This site on the bacterial ribonuclease VapC poses a mixed chemical problem: its helices expose methionine, tryptophan and aliphatic side chains, while an adjoining loop offers arginines, a serine and backbone hydrogen-bonding groups.

Target sequence: MYLLDTNVVSELRRASRADPRVLAWAHGVPTAALFISVITLLELEKGVLLAERRDPIQGAMLRAWLSGQVEPSFADRTLVIDAATAKRCAALHVPNPRPDRDSLIAATALEHGFAVVTRNVADFAGTGVAVLDPWLS

Starting minibinder, 78 residues: DDDEVIELLADMMSGPSVDRAELKRALRRFKDEGSEEIERELARLLRRAVRANPLFGDLPDSLVDAQVSSFLEVLRRR

The two are predicted to dock like this:
Amino acid sequence: MYLLDTNVVSELRRASRADPRVLAWAHGVPTAALFISVITLLELEKGVLLAERRDPIQGAMLRAWLSGQVEPSFADRTLVIDAATAKRCAALHVPNPRPDRDSLIAATALEHGFAVVTRNVADFAGTGVAVLDPWLS
Amino acid sequence: DDDEVIELLADMMSGPSVDRAELKRALRRFKDEGSEEIERELARLLRRAVRANPLFGDLPDSLVDAQVSSFLEVLRRR
Repeated sequence: MYLLDTNVVSELRRASRADPRVLAWAHGVPTAALFISVITLLELEKGVLLAERRDPIQGAMLRAWLSGQVEPSFADRTLVIDAATAKRCAALHVPNPRPDRDSLIAATALEHGFAVVTRNVADFAGTGVAVLDPWLS
Repeated sequence: DDDEVIELLADMMSGPSVDRAELKRALRRFKDEGSEEIERELARLLRRAVRANPLFGDLPDSLVDAQVSSFLEVLRRR
């Protein structure tokens, strides 16, 4: 089971420009094994809101993608942050704090026993989470 | 801008299953004419593209059709 970081979802949004190694990795994994965190949903929603302010037509296209493809595809595979995850996340900040988004994603993956899939492997160093970089295959 | 919207959707929906140049031509014809025949051909390409993306391969047909309709509605806007 894999917890996709936001950068992987964003890469696969652009199928024609996506790195072939990321595409090959994603094609080799059952869709049912792919999960996202509510943190990724938050980040995607922020990006769409910003696009809607800058260019309403392009924003509407990205909104249609988020609402019509991402949200329904991950309706049962979007992982929330409950109390147990929050406590695990807190432990990742002691003794050495890190950005909240990284620790929340790592804690979510640890709570479920999932690997984090990301371009930014170094962001998860020292958390104990299994990490996969699909750009390296 | 029509070119920018066409490029965005081509980036999202082109790949091994849907040729980028073919898709861009269909998008331009839809923006210019919008006939039922052109719309059906574009919808066929978009459905194939949605089904081909590894993130979305298990969407049921009704949701794929709804998504294609949403893209077409955005394309109709000025």

The structures and binding effects described here, however plausible, are computed and not measured. Each mutant is compared with the parent sequence, the best design so far. Substitutions are always in the binder, and the residues they contact are the target's.

The first mutant changes two loop residues, phenylalanine 56 to tryptophan and arginine 78 to alanine. Phe56 rests against target Trp65, Gln69, Val70 and Ser73, while Arg78 has no lasting partner. Upon these substitutions, the complex is predicted to form about as readily, and the parent stays. The new indole trades Ser73 for Leu12 and Arg13, suggesting room for a larger aromatic.

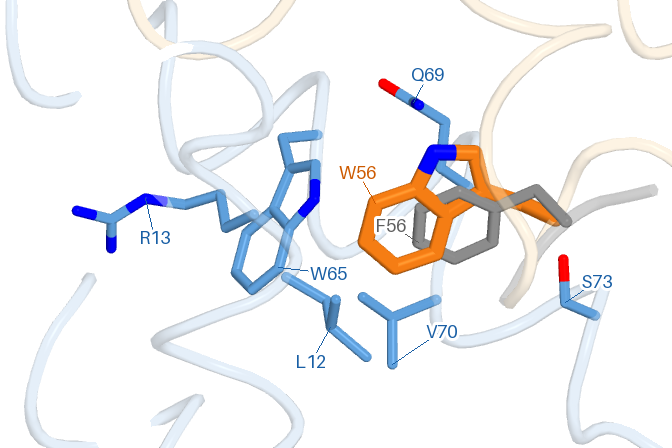
Phenylalanine 56 to tryptophan, with the old side chain gray, the new orange, and target Leu12, Arg13, Trp65 and Gln69 blue. Each close-up shows one of several predicted models, with close polar atoms joined by dashes; the discussion ignores those that don't recur across predictions.

Phenylalanine 56 to tryptophan next accompanies phenylalanine 71 to glutamate. Phe71, in helix 4, covers target Met61, Ala64 and Trp65. Predicted affinity decreases sharply. Trp56 keeps most of the position's contacts, but Glu71 only grazes Gln69. Since the tryptophan is tolerated in the previous mutant, the likely cause is exchanging a ring for a charge over this nonpolar patch.

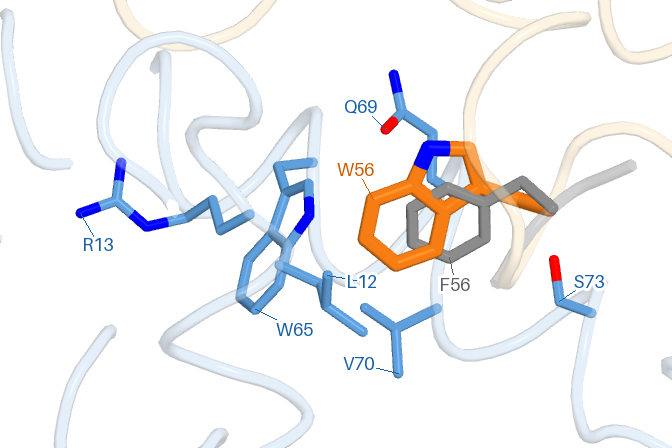
Phenylalanine 56 to tryptophan, beside target Arg13, Trp65, Gln69 and Val70.

In helix 1, alanine 10 to phenylalanine joins aspartate 11 to valine. Ala10 brushes target Ser16, while Asp11 forms a salt bridge with Arg17 and backbone hydrogen bonds with Ala15 and Ser16. The pair greatly weakens modelled binding. Phe10 meets Ser16 and Val11 meets Arg14 and Arg17, probably poor compensation for the lost polar bonds.

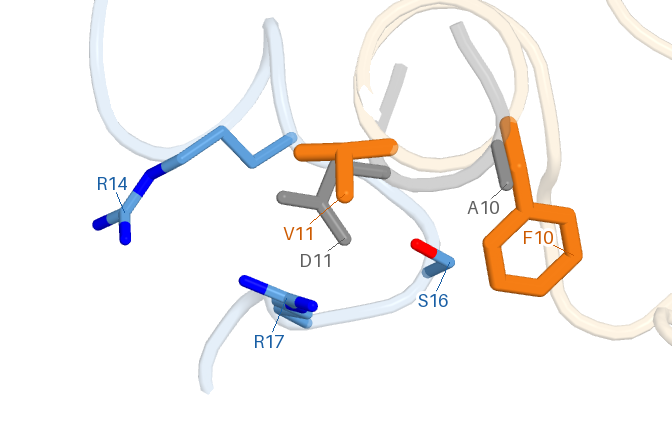
Aspartate 11 to valine and alanine 10 to phenylalanine, with target Arg14, Ser16 and Arg17.

Methionine 12 to aspartate alters a helix 1 residue lying against target Arg13 and Trp65. Under this substitution, predicted binding is far worse. Asp12 gains a salt bridge with Arg13 but leaves Trp65, and binder Asp11 loses its backbone pairing. An ion pair apparently cannot replace the nonpolar contact.

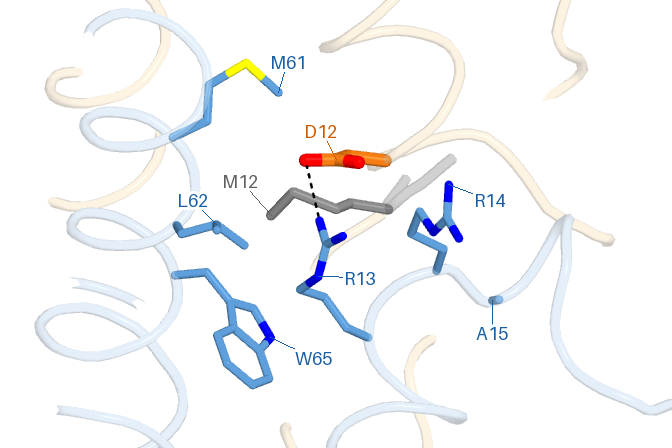
Methionine 12 to aspartate, near target Arg13, Arg14 and Trp65.

Leucine 8 to methionine comes with methionine 12 to alanine. Leu8, a helical turn from binder Met12, contacts target Gln58, Met61 and Leu62. The complex is expected to form much less readily. Met8 trades Leu62 for Ile57, and Ala12 falls short of Trp65. Lost bulk at position 12 may be responsible, though the effects are not separated.

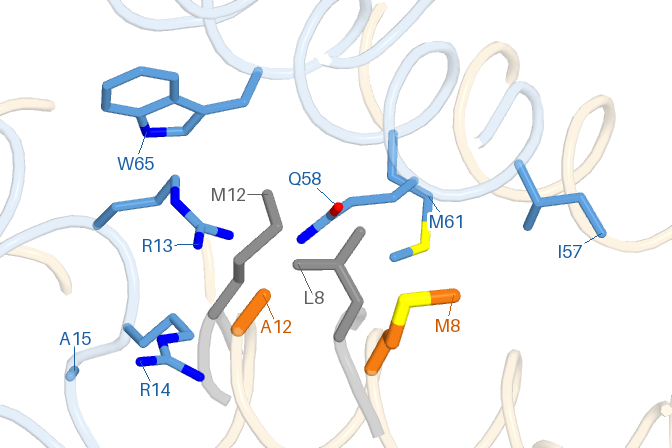
Leucine 8 to methionine and methionine 12 to alanine, with target Arg13, Ile57, Met61 and Trp65.

Leucine 9 to threonine changes a helix 1 contact with target Met61. Computed affinity falls steeply relative to the parent. Thr9 still reaches Met61, but binder Leu75 and Arg77 lose their contacts, so the leucine may help position helix 4.

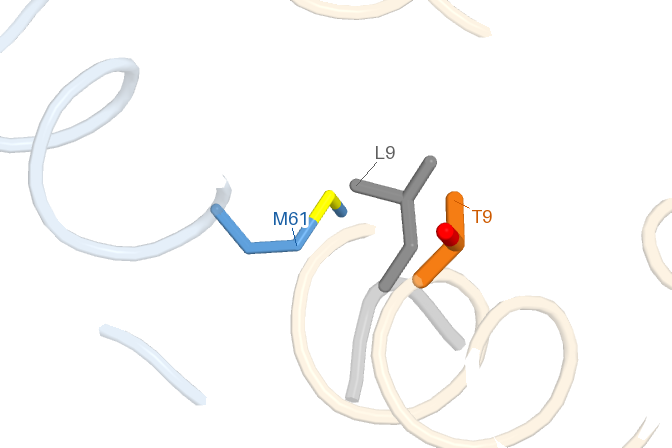
Leucine 9 to threonine, beside target Met61.

Leucine 9 to glycine removes that same side chain from target Met61. This substitution greatly weakens predicted binding. Gly9 hardly reaches Met61, and binder Asp11 loses its backbone pairing. Both replacements are smaller than leucine and poorer helix formers, and either property could matter.

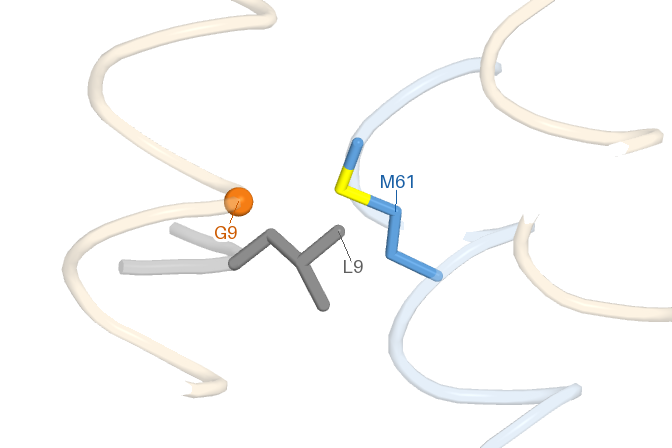
Leucine 9 to glycine, beside target Met61.

Glutamate 7 to leucine, in helix 1, is paired with serine 14 to glutamate in the following loop. Glu7 skims target Arg17, and Ser14 shares a backbone hydrogen bond with Ser16. Under these substitutions, modelled binding is far worse. Leu7 finds no steady partner. Glu14 adds a hydrogen bond to Ser16, but binder Asp11 and Arg20 lose bonds to it, suggesting a disturbed polar network.

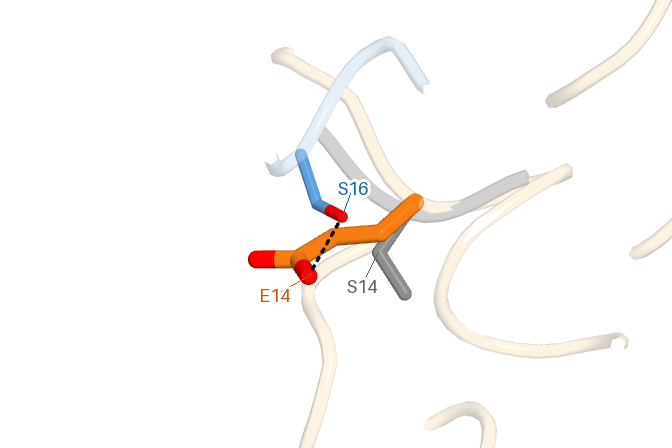
Serine 14 to glutamate, with target Ser16.

Asparagine 53 to histidine changes a loop residue hydrogen-bonded to the backbone of target Leu12. Upon this substitution, the complex is predicted to form more readily, and the mutant becomes the parent sequence. His53 keeps the bond and also leans against Leu12, probably helping by adding contact surface without giving up the polar link.

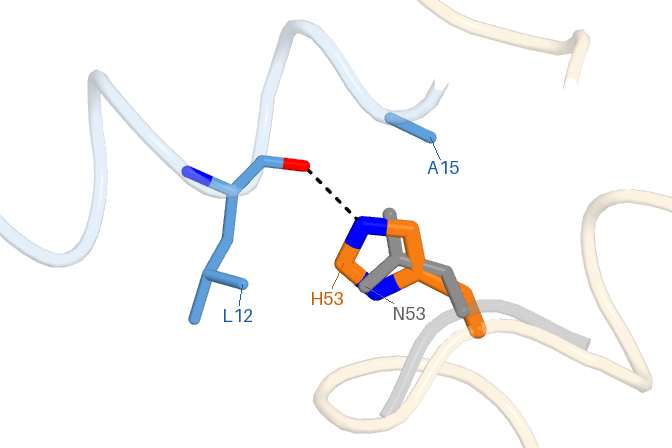
Asparagine 53 to histidine, near target Leu12 and Ala15.

Methionine 13 to phenylalanine accompanies arginine 77 to glutamate. Met13, in helix 1, grazes target Gln69, while Arg77, in helix 4, lies along Ile57. Predicted affinity decreases. Phe13 remains peripheral and Glu77 leaves Ile57, a plausible cost that is not tested alone.

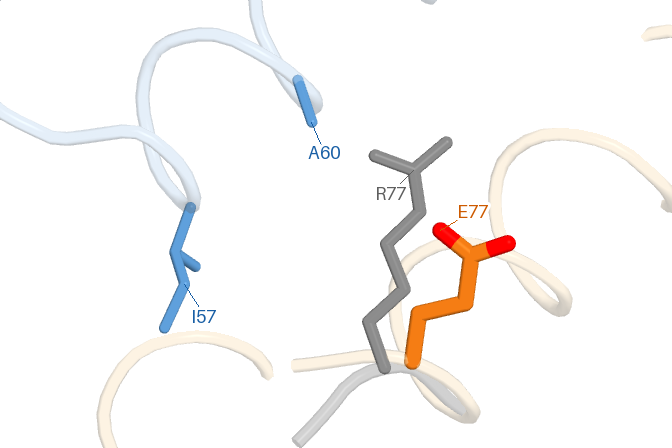
Arginine 77 to glutamate, near target Ile57 and Ala60.

Proline 54 to tyrosine replaces a loop residue seated on target Ala26 and His27. The substitution greatly weakens computed binding. Tyr54 keeps both partners and adds Leu23, but binder His53 no longer nestles against target Leu12. Proline's rigidity may hold this loop in shape.

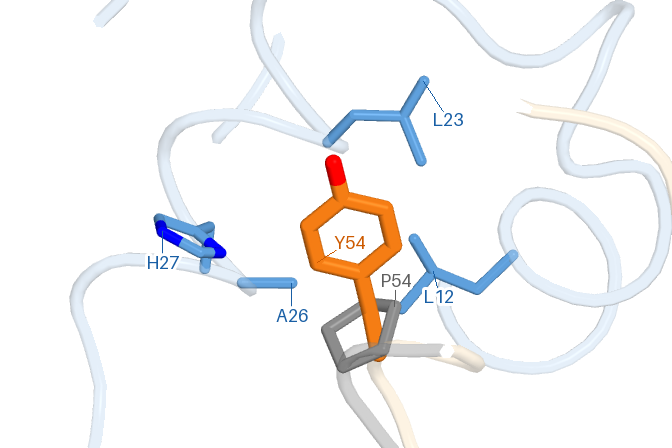
Proline 54 to tyrosine, with target Leu12, Leu23, Ala26 and His27.

Phenylalanine 56 to serine revisits the loop contact with target Trp65, Gln69, Val70 and Ser73. Under this substitution, predicted binding is far worse. Ser56 hydrogen-bonds to Gln69 but abandons the other partners. Given the tolerance of tryptophan, the position seems to need a large nonpolar surface.

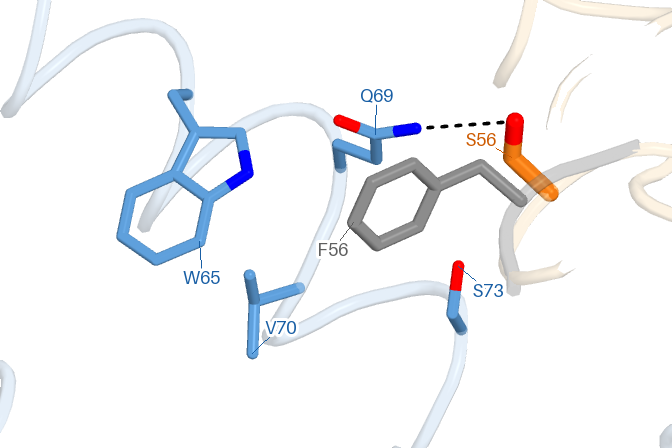
Phenylalanine 56 to serine, among target Trp65, Gln69, Val70 and Ser73.

Aspartate 11 to histidine comes with valine 50 to tyrosine. Asp11 engages target Ala15, Ser16 and Arg17, while Val50, in helix 3, lightly touches Gln69. The complex is expected to form much less readily. Tyr50 settles against Gln69, and His11 hydrogen-bonds to Ser16 and Arg17. As with valine at position 11, the salt bridge and backbone pairing disappear, which may explain both results.

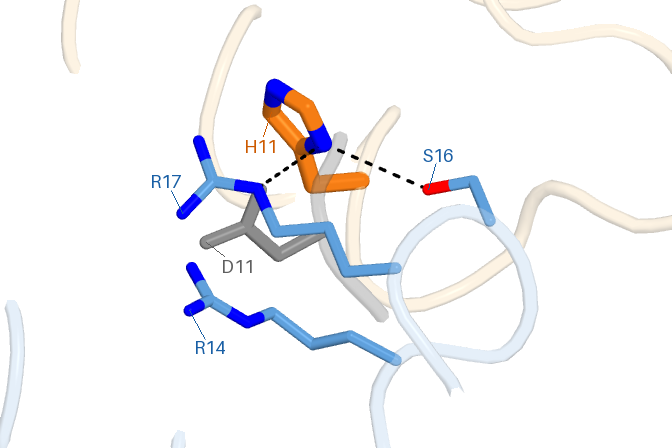
Aspartate 11 to histidine, with target Arg14, Ser16 and Arg17.

Arginine 78 to asparagine changes the binder's terminal residue, which in this parent just reaches target Ile57. Predicted affinity is roughly maintained, and the parent stays. Asn78 contacts Ile57 more fully, but a probably mobile chain end seems to contribute little.

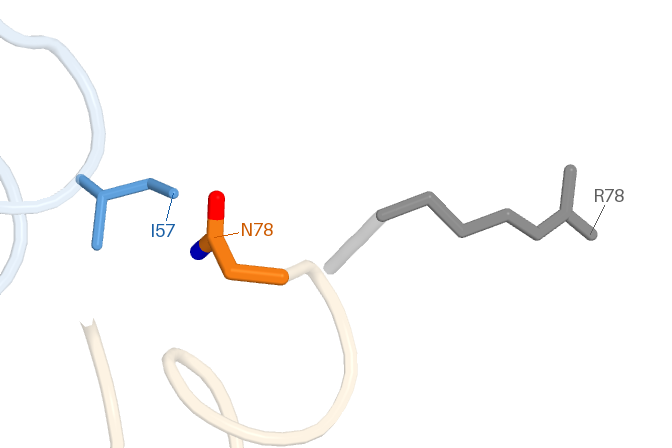
Arginine 78 to asparagine, beside target Ile57.

Leucine 27 to threonine joins glutamine 67 to asparagine. Leu27, in helix 2, has no stable target contact, while Gln67, in helix 4, hydrogen-bonds to the backbone of target Ala64, Gly68 and Gln69. The pair strengthens modelled binding, and both enter the parent sequence. Thr27 stays off the interface. Asn67 keeps the Ala64 bond, lies against Gly68 and Gln69, and bonds to the Gln69 side chain. The shorter amide may fit better, although an indirect effect of Thr27 cannot be excluded.

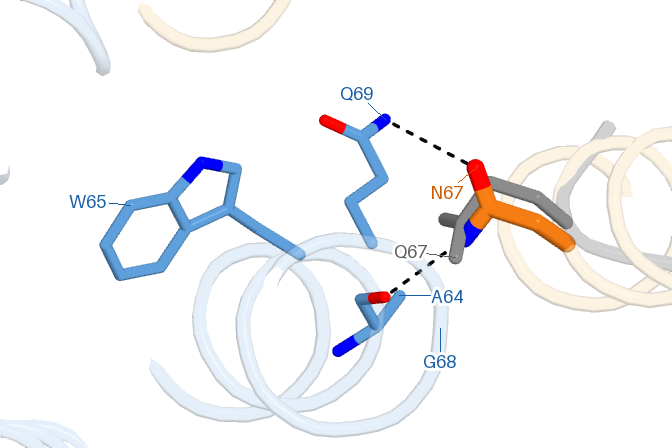
Glutamine 67 to asparagine, with target Ala64, Gly68 and Gln69.

In helix 1, alanine 10 to leucine accompanies methionine 12 to tyrosine. The Ala10 backbone now bonds to target Ser16, and Met12 contacts Arg13, Met61 and Trp65. Under these substitutions, computed binding is far worse. Leu10 preserves its bond, while Tyr12 trades Trp65 for Leu62. Every replacement tried for Met12 loses Trp65, which suggests that this contact matters.

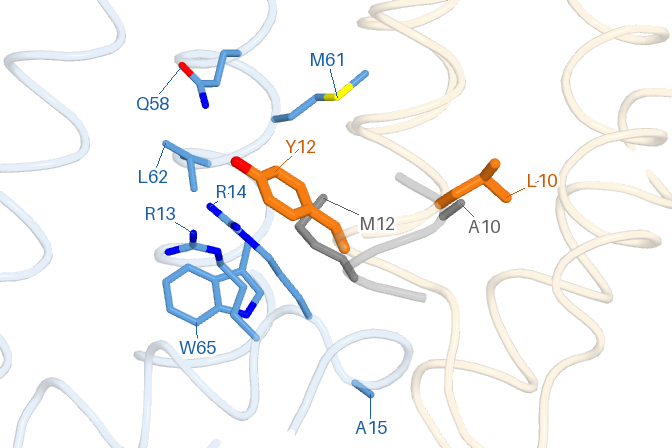
Methionine 12 to tyrosine and alanine 10 to leucine, near target Arg13, Met61, Leu62 and Trp65.

Valine 5 to leucine enlarges a helix 1 residue touching target Ile57 and Met61. The complex is predicted to form about as readily, and the parent stays. Leu5 also reaches Gln58, so this spot appears to accept extra bulk without rewarding it.

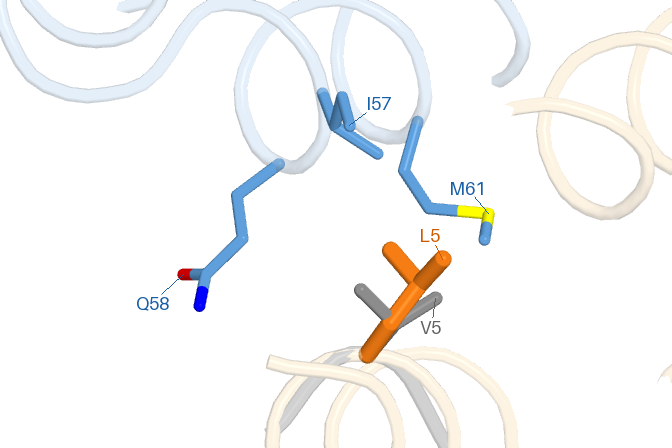
Valine 5 to leucine, with target Ile57, Gln58 and Met61.

The best design overall, predicted to bind better than the start, carries leucine 27 to threonine, asparagine 53 to histidine and glutamine 67 to asparagine.

Final sequence: DDDEVIELLADMMSGPSVDRAELKRATRRFKDEGSEEIERELARLLRRAVRAHPLFGDLPDSLVDANVSSFLEVLRRR

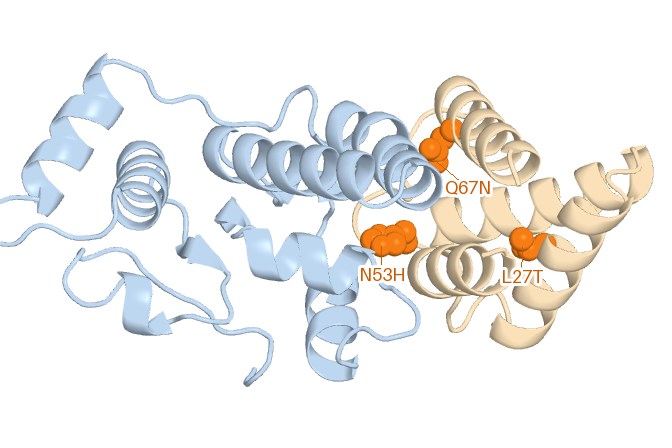
The final complex, with the target pale blue, the binder pale orange and side chains that differ from the start as orange spheres.

The predictions favor a binder that covers target Met61 and Trp65 with well-fitted nonpolar side chains: leucine at 9, methionine at 12, an aromatic at 56 and, probably, phenylalanine at 71. Against the target loop from Ala15 to Arg17, they favor keeping the polar network of binder Asp11, Ser14 and Arg20, although the substitutions probing it all come in pairs. Binder Pro54 is worth preserving beside histidine at 53, and asparagine at 67 is favored together with threonine at 27. Binder positions 5 and 78 allow some latitude. The changes to avoid are small or charged residues at the nonpolar anchors, and new contacts bought at the expense of those with target Trp65 or the backbone of target Ala15 and Ser16.